Shaping a minibinder against a heme-degrading domain protein

The target is a heme-degrading domain-containing protein from the Terrabacteria group, or possibly one domain of it. Its site spans helices, loops and a little strand, mixing hydrophobic side chains with charged ones.

Target sequence: MEQFVIDRAFIDRVTYALSLSAKHNVIGYELFLYGKTLLYYCDINLSIDKASWIERKRNSCIQFENSTLDLNIKNKGDLSEFYDKYGLNTEHYCLTPGSVPIFNEHNHCVGALTITGLTPEDDHRMALKVLGIEGGL

Starting binder, 78 residues: SVDPELVRRLLERIAEHPSEEEVYESRGPLEKLFGDPEAAREVLSGLSDETYERAVRAIRRYNPELASRLEEHRRRVQ

A model of the two together, with the target as the first chain:
Amino acid sequence: MEQFVIDRAFIDRVTYALSLSAKHNVIGYELFLYGKTLLYYCDINLSIDKASWIERKRNSCIQFENSTLDLNIKNKGDLSEFYDKYGLNTEHYCLTPGSVPIFNEHNHCVGALTITGLTPEDDHRMALKVLGIEGGL
Amino acid sequence: SVDPELVRRLLERIAEHPSEEEVYESRGPLEKLFGDPEAAREVLSGLSDETYERAVRAIRRYNPELASRLEEHRRRVQ
Repeated sequence: MEQFVIDRAFIDRVTYALSLSAKHNVIGYELFLYGKTLLYYCDINLSIDKASWIERKRNSCIQFENSTLDLNIKNKGDLSEFYDKYGLNTEHYCLTPGSVPIFNEHNHCVGALTITGLTPEDDHRMALKVLGIEGGL
Repeated sequence: SVDPELVRRLLERIAEHPSEEEVYESRGPLEKLFGDPEAAREVLSGLSDETYERAVRAIRRYNPELASRLEEHRRRVQ
């Protein structure tokens, strides 16, 4: 899995890539690292409903240290099993693609990059692109 | 097999508060429903025509193919 040195240069690179993505797309995003939201953006034309999914996507990604796309695939879309098996509150979690975990150079999941506003699968691909991970847009 | 109660609740949420994310999450359960006629009849019997039609309209907004499959499946089960 892709690993990063989490330093000022990393934050600057991600910030710049996100600004470019937001310039060309009506999106919202969150860079969540070490238990904190470092960056948050919601395009003025993005609905509150679209923005509301950021928290749910991030929570699932952090909880399982896996992208919400991969969580969806692994659970075969079986929402009942996912929520019941793990004792999760449906209001705060989801299997909707668009959040990608961030691993440091010690292979610890230290955060997530979350996108909303595109199709769920394109949200995922944009998150990969912003992080420079193969398979992005 | 799919839980008919879960599918019914998904369609009710989509009908009441349409979102692309809810429609995306409904794909897996709906795919399972298409292969389970007994569950499908149970889901349809538990939904008003109004709720069903609102859900289909919302699904069509974000995934026209899924909406068409749901309508076709409904016709086959009824």

Nothing here was assayed: the structures and every effect on binding are model predictions.

The binder's first helix lies against target Leu79 and Ser80. Its second runs past target Asp49, Lys50 and Trp53, then Thr96, Pro97, Pro120 and Glu121, and reaches Asp78. Each step alters the best design so far, which I call the template.

We begin with p.Glu21Tyr/p.Glu25Ala. Binder Glu21 forms a salt bridge with target Lys50, packs on Trp53 and Thr96 and hydrogen-bonds to Thr116, while binder Glu25 touches Leu79 and hydrogen-bonds to Leu95 and Thr96. The pair ranks far worse, with no reliable placement on the target. Losing both carboxylates probably strips away polar anchoring, though the blame cannot be divided.

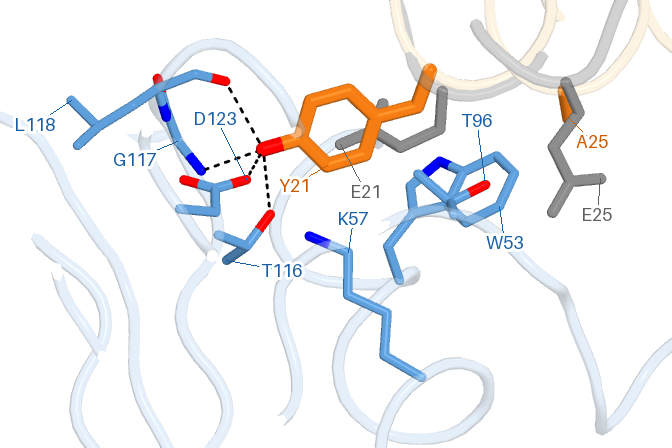
Substitutions p.Glu21Tyr/p.Glu25Ala near target Trp53, Thr96 and Thr116, with old side chains gray, new ones orange and target residues blue. Here and below, any dashes link polar atoms that lie close in one sampled model; the discussion ignores those that don't recur across predictions.

Next is p.Glu22Arg, at a second-helix glutamate that rests on target Trp53. It scores far above the start and becomes the template. The arginine keeps that packing and adds a salt bridge to target Asp49, so a positive charge seems to suit this acidic neighbor. Binder Glu21 also shifts away from Asp49, giving up its bond to Thr116.

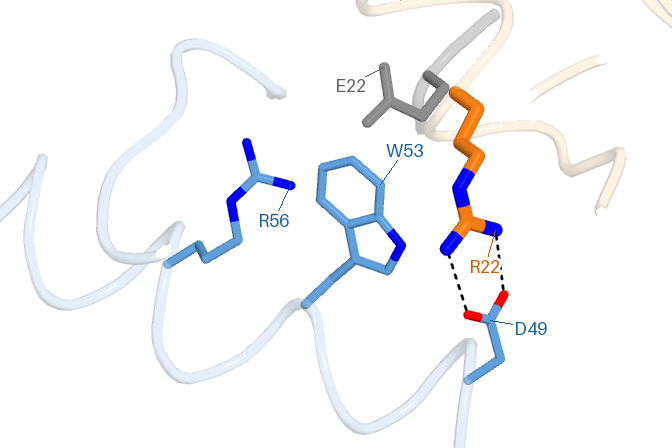
Substitution p.Glu22Arg with target Asp49, Trp53 and Arg56.

In the first helix, p.Leu6Phe replaces a leucine lying on target Leu79 and Ser80. This ranks better and is kept. The ring holds both contacts and extends to target Tyr83, presumably covering more of the hydrophobic patch.

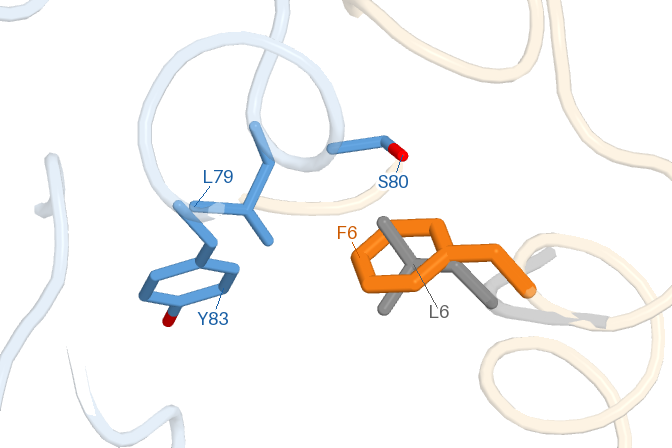
Substitution p.Leu6Phe with target Leu79, Ser80 and Tyr83.

With p.Lys32Ala, the binder trades a lysine that packs against target Asp78 and forms a salt bridge with it. The variant ranks lower. Alanine merely grazes target Gly77, and binder Glu25 loses its contacts with Trp53 and Arg56. New polar contacts elsewhere apparently fail to compensate.

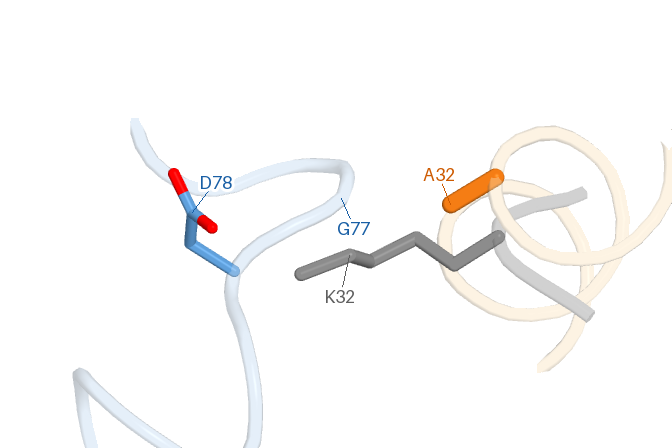
Substitution p.Lys32Ala with target Gly77 and Asp78.

The following step is p.Glu21Phe/p.Gly28Tyr. Binder Glu21 still pairs with target Lys50, and binder Gly28 only brushes Lys76 and Gly77. The combination is predicted to be severely damaging, and no dependable complex emerges. Lost charge, crowding against the target loop, or both could be responsible.

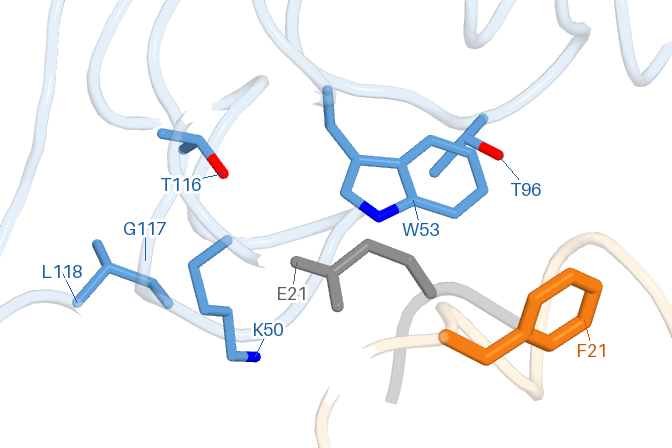
Substitution p.Glu21Phe, laid onto the template's pose, with target Lys50, Trp53 and Thr96.

Then comes p.Glu21Asp/p.Tyr24Phe. Binder Glu21 touches target Lys50, Trp53 and Thr96; binder Tyr24 lies on Pro97, Pro120 and Glu121 and hydrogen-bonds to the last. This scores below the template. The shorter aspartate keeps the Lys50 salt bridge but no longer reaches Thr96, while phenylalanine keeps the packing and adds Thr96 but cannot bond to Glu121. Either loss might explain the drop.

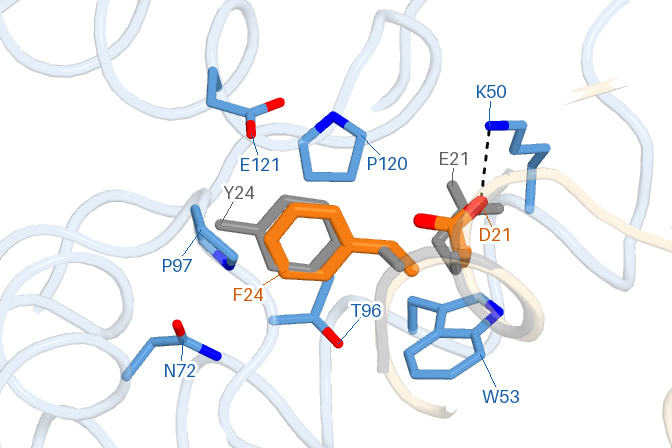
Substitutions p.Glu21Asp/p.Tyr24Phe with target Lys50, Trp53, Thr96, Pro97, Pro120 and Glu121.

On its own, p.Gly28Trp puts a large ring where the binder's glycine skims target Lys76 and Gly77. It ranks far worse, leaving the binding mode uncertain. The helix probably passes too close to this loop for such bulk, which would also fit the earlier tyrosine variant.

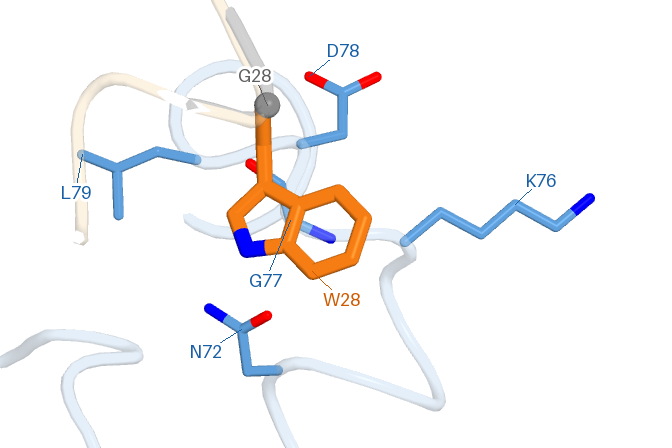
Substitution p.Gly28Trp, laid onto the template's pose, with target Lys76, Gly77, Asp78 and Leu79.

Substitution p.Tyr24Met exchanges the binder ring that covers target Pro97 and Pro120 and bonds to Glu121. The design is predicted to bind much worse. Methionine still touches the prolines but loses Glu121 entirely. Since the phenylalanine variant suffered less, the flat ring probably matters as well as the hydroxyl.

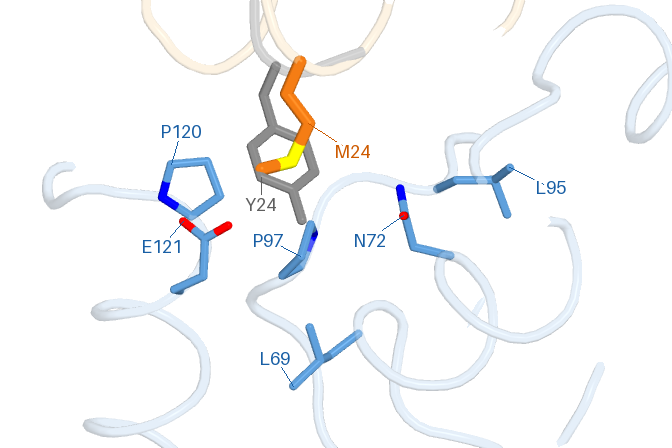
Substitution p.Tyr24Met with target Pro97, Pro120 and Glu121.

Now take p.Leu10Met/p.Glu25Asp. Binder Leu10 has no persistent target contact in this template, and binder Glu25 packs on Trp53 and Leu79 with a salt bridge to Arg56. The pair ranks higher and is carried forward. Aspartate retains the packing and swaps the salt bridge for a hydrogen bond to target Thr96, while binder His17 comes to touch Asp49. Methionine makes no lasting contact, but could act through the binder's own packing, so neither substitution can claim the gain alone.

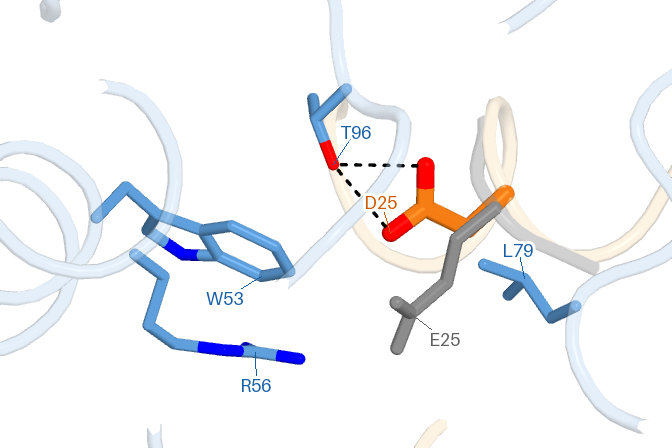
Substitution p.Glu25Asp with target Trp53, Arg56, Leu79 and Thr96.

A hydroxyl is added by p.Phe6Tyr to the binder ring on target Leu79, Ser80 and Tyr83. The result ranks worse. Contact with Tyr83 disappears, as does that between binder His17 and target Asp49; perhaps accommodating the polar tip displaces the ring.

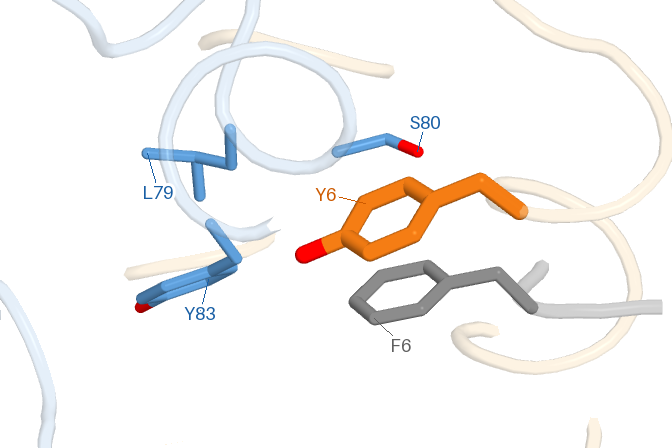
Substitution p.Phe6Tyr with target Leu79, Ser80 and Tyr83.

In p.Glu21Met, the binder residue concerned pairs with target Lys50 and packs on Trp53 and Thr96, but also sits near the like charge of Asp123. The variant scores far below the template and cannot be placed with confidence. Methionine has similar reach without the charge, suggesting that the salt bridge outweighs any repulsion.

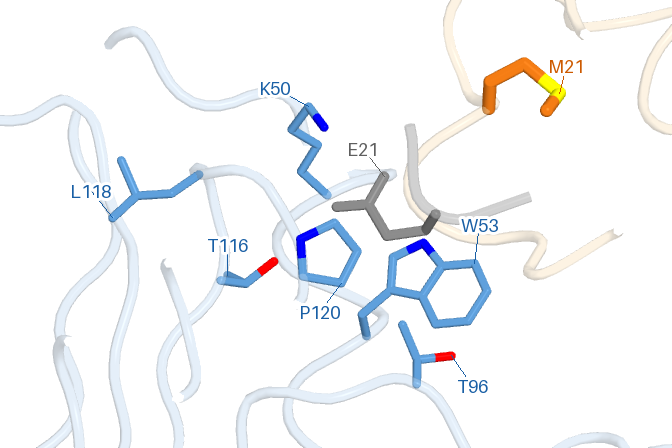
Substitution p.Glu21Met, laid onto the template's pose, with target Lys50, Trp53 and Thr96.

Back in the first helix, p.Phe6Met offers a flexible chain in place of the ring on target Leu79, Ser80 and Tyr83. It ranks much lower. Only Ser80 remains in contact, so hydrophobic character without the ring's breadth seems insufficient.

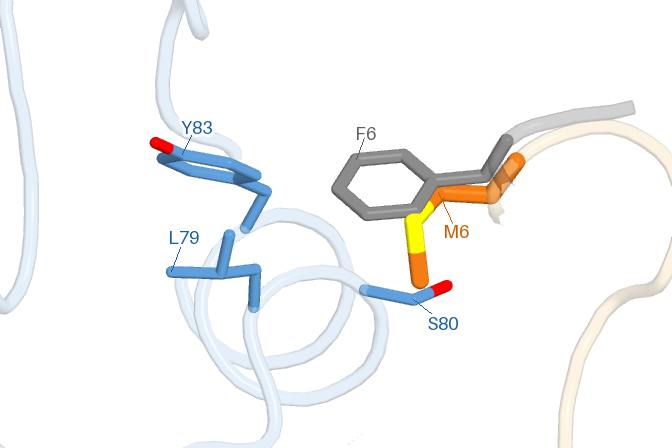
Substitution p.Phe6Met with target Leu79, Ser80 and Tyr83.

The step p.Arg22Pro replaces the binder's salt-bridge partner for target Asp49. It is predicted to be highly damaging, with no well-defined complex. Proline removes the charge and, lacking a backbone amide hydrogen, may also disturb the helix beside binder Glu21.

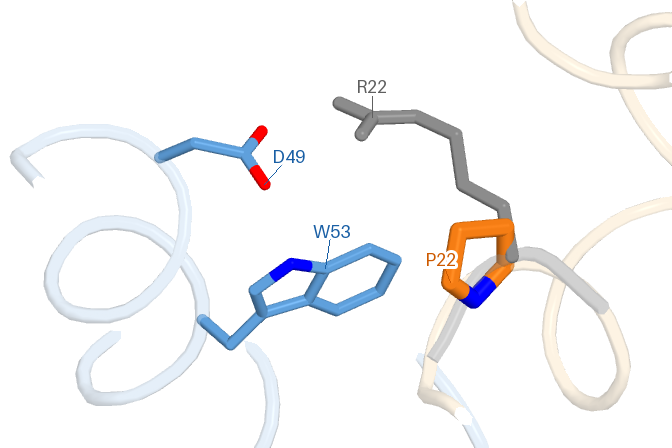
Substitution p.Arg22Pro with target Asp49 and Trp53.

With p.Phe6Leu, the starting residue returns where the binder's phenylalanine spans target Leu79, Ser80 and Tyr83. This ranks far worse. Leucine now touches only Ser80, and although binder Pro29 settles onto Leu79, that apparently cannot replace the ring.

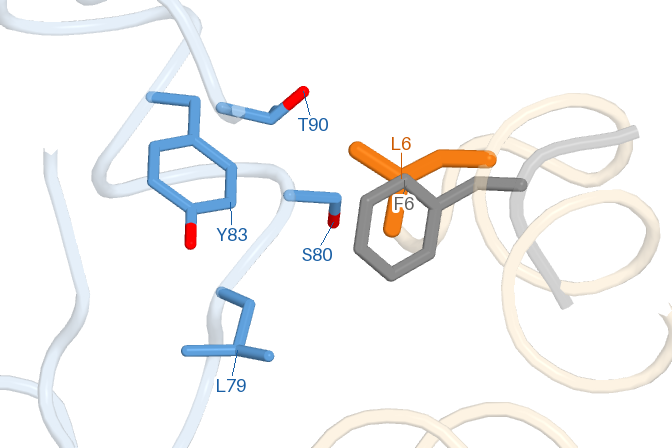
Substitution p.Phe6Leu with target Leu79, Ser80, Tyr83 and Thr90.

Here p.Glu21Tyr is tried alone, at the binder glutamate held among target Lys50, Trp53 and Thr96. It scores far below the template and yields no trustworthy arrangement. On this template the tyrosine is enough to cause the drop, probably because it is both uncharged and bulky.

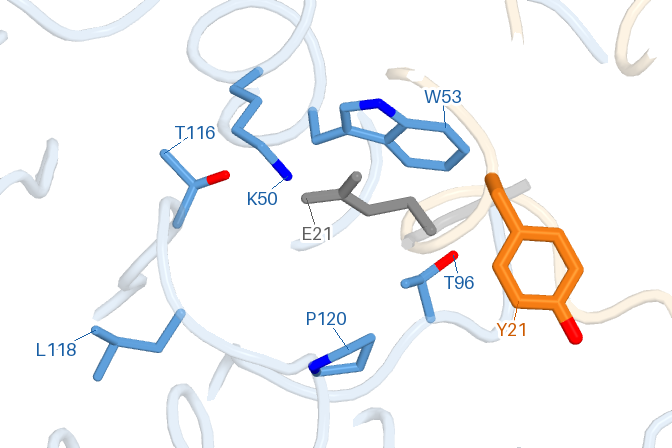
Substitution p.Glu21Tyr, laid onto the template's pose, with target Lys50, Trp53 and Thr96.

Two near neighbors change in p.Glu20Ser/p.Arg22Lys. Binder Glu20 rests on target Thr119 and Pro120, and binder Arg22 pairs with Asp49. The design ranks far lower, its position on the target unresolved. Serine offers less packing surface, and lysine lacks arginine's reach and forked tip, but which difference matters is unknown.

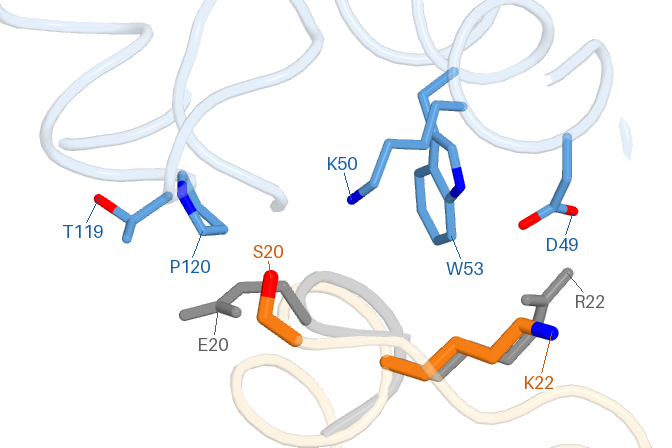
Substitutions p.Glu20Ser/p.Arg22Lys, laid onto the template's pose, with target Asp49, Trp53, Thr119 and Pro120.

A short, branched side chain is introduced by p.Glu21Val, in place of the binder's partner for target Lys50. Predicted binding is far worse, again without a reliable pose. Uncharged replacements of very different sizes have all fared badly, which points to the missing carboxylate as the common cause.

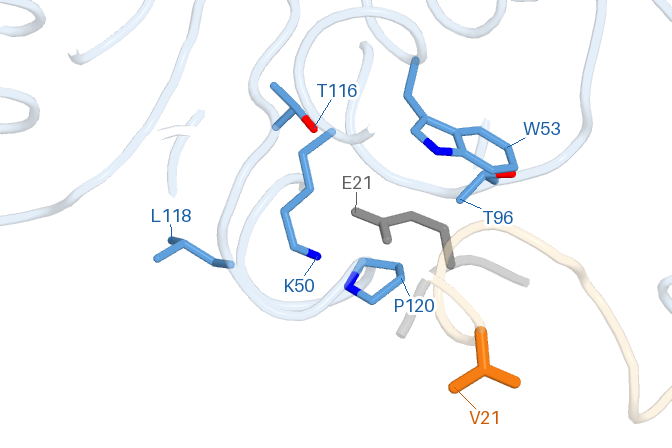
Substitution p.Glu21Val, laid onto the template's pose, with target Lys50, Trp53 and Thr96.

Farther along the second helix, p.Pro29Asn alters a proline that only lightly touches target Gly77 and Leu79. It is predicted to be advantageous and becomes the template. Asparagine packs on target Asp78 and hydrogen-bonds to Asp78, Ser80 and the backbone of Leu79, probably securing a loop that proline could not bond to in this way. Binder Met10 now touches Leu79 and binder Lys32 gains a salt bridge to Glu81, though binder His17 leaves Asp49.

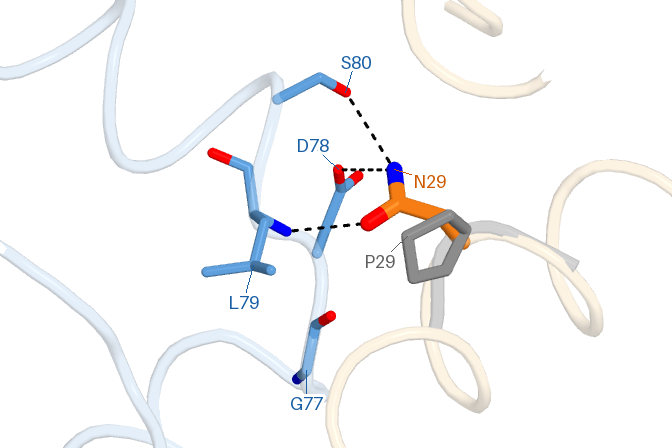
Substitution p.Pro29Asn with target Gly77, Asp78, Leu79 and Ser80.

On this template, p.Phe6Leu again exchanges the binder ring lying across target Leu79, Ser80 and Tyr83. It ranks far worse. Leucine reaches only Ser80, and binder Asn29 loses its hydrogen bond to that serine, hinting that the ring helps position the loop contacts too.

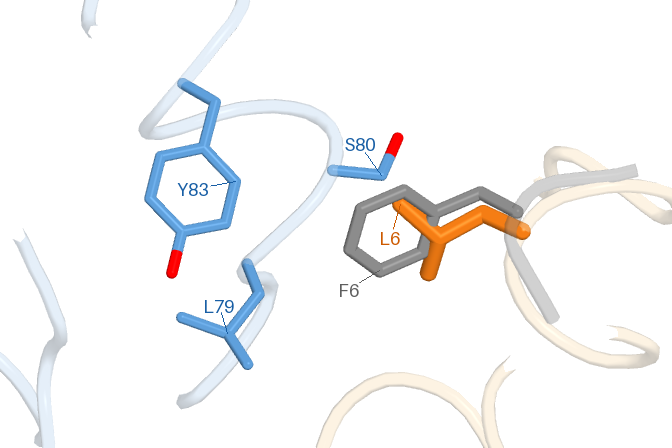
Substitution p.Phe6Leu with target Leu79, Ser80 and Tyr83.

The best design overall carries p.Leu6Phe/p.Leu10Met/p.Glu22Arg/p.Glu25Asp/p.Pro29Asn. It ranks far better than the start, and its interface is predicted with confidence.

Final sequence: SVDPEFVRRMLERIAEHPSEERVYDSRGNLEKLFGDPEAAREVLSGLSDETYERAVRAIRRYNPELASRLEEHRRRVQ

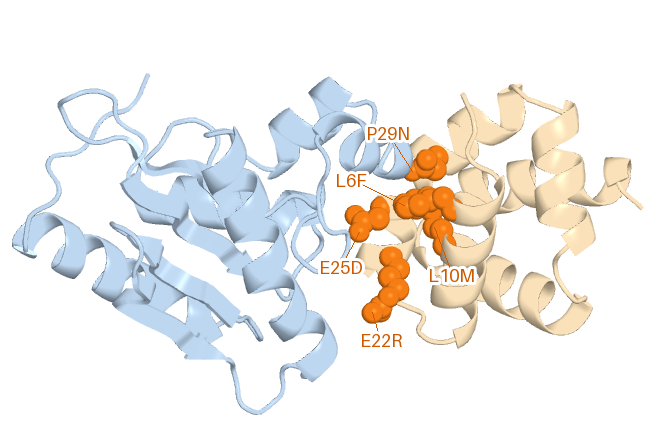
The whole final complex, with the target pale blue, the binder pale orange and side chains that differ from the start as orange spheres.

For this target, the predictions favor complementary charges flanked by aromatic packing. Binder position 21 wants glutamate to pair with target Lys50, and position 22 wants arginine facing Asp49, both resting on Trp53. Position 6 favors phenylalanine across target Leu79, Ser80 and Tyr83, and position 24 favors tyrosine over Pro97 and Pro120, bonded to Glu121. Along the target loop, asparagine at binder position 29 supplies hydrogen bonds, and lysine at 32 meets Asp78 and Glu81. Binder Asp25, bonded to Thr96, and Met10, on Leu79, are supported only as a pair, and Glu20 was never varied alone.

The predictions argue against uncharged residues at binder position 21, proline at 22, methionine at 24, large rings at 28 and alanine at 32. At position 6, leucine, methionine and even tyrosine all rank below phenylalanine, the only residue tried there that reaches target Tyr83.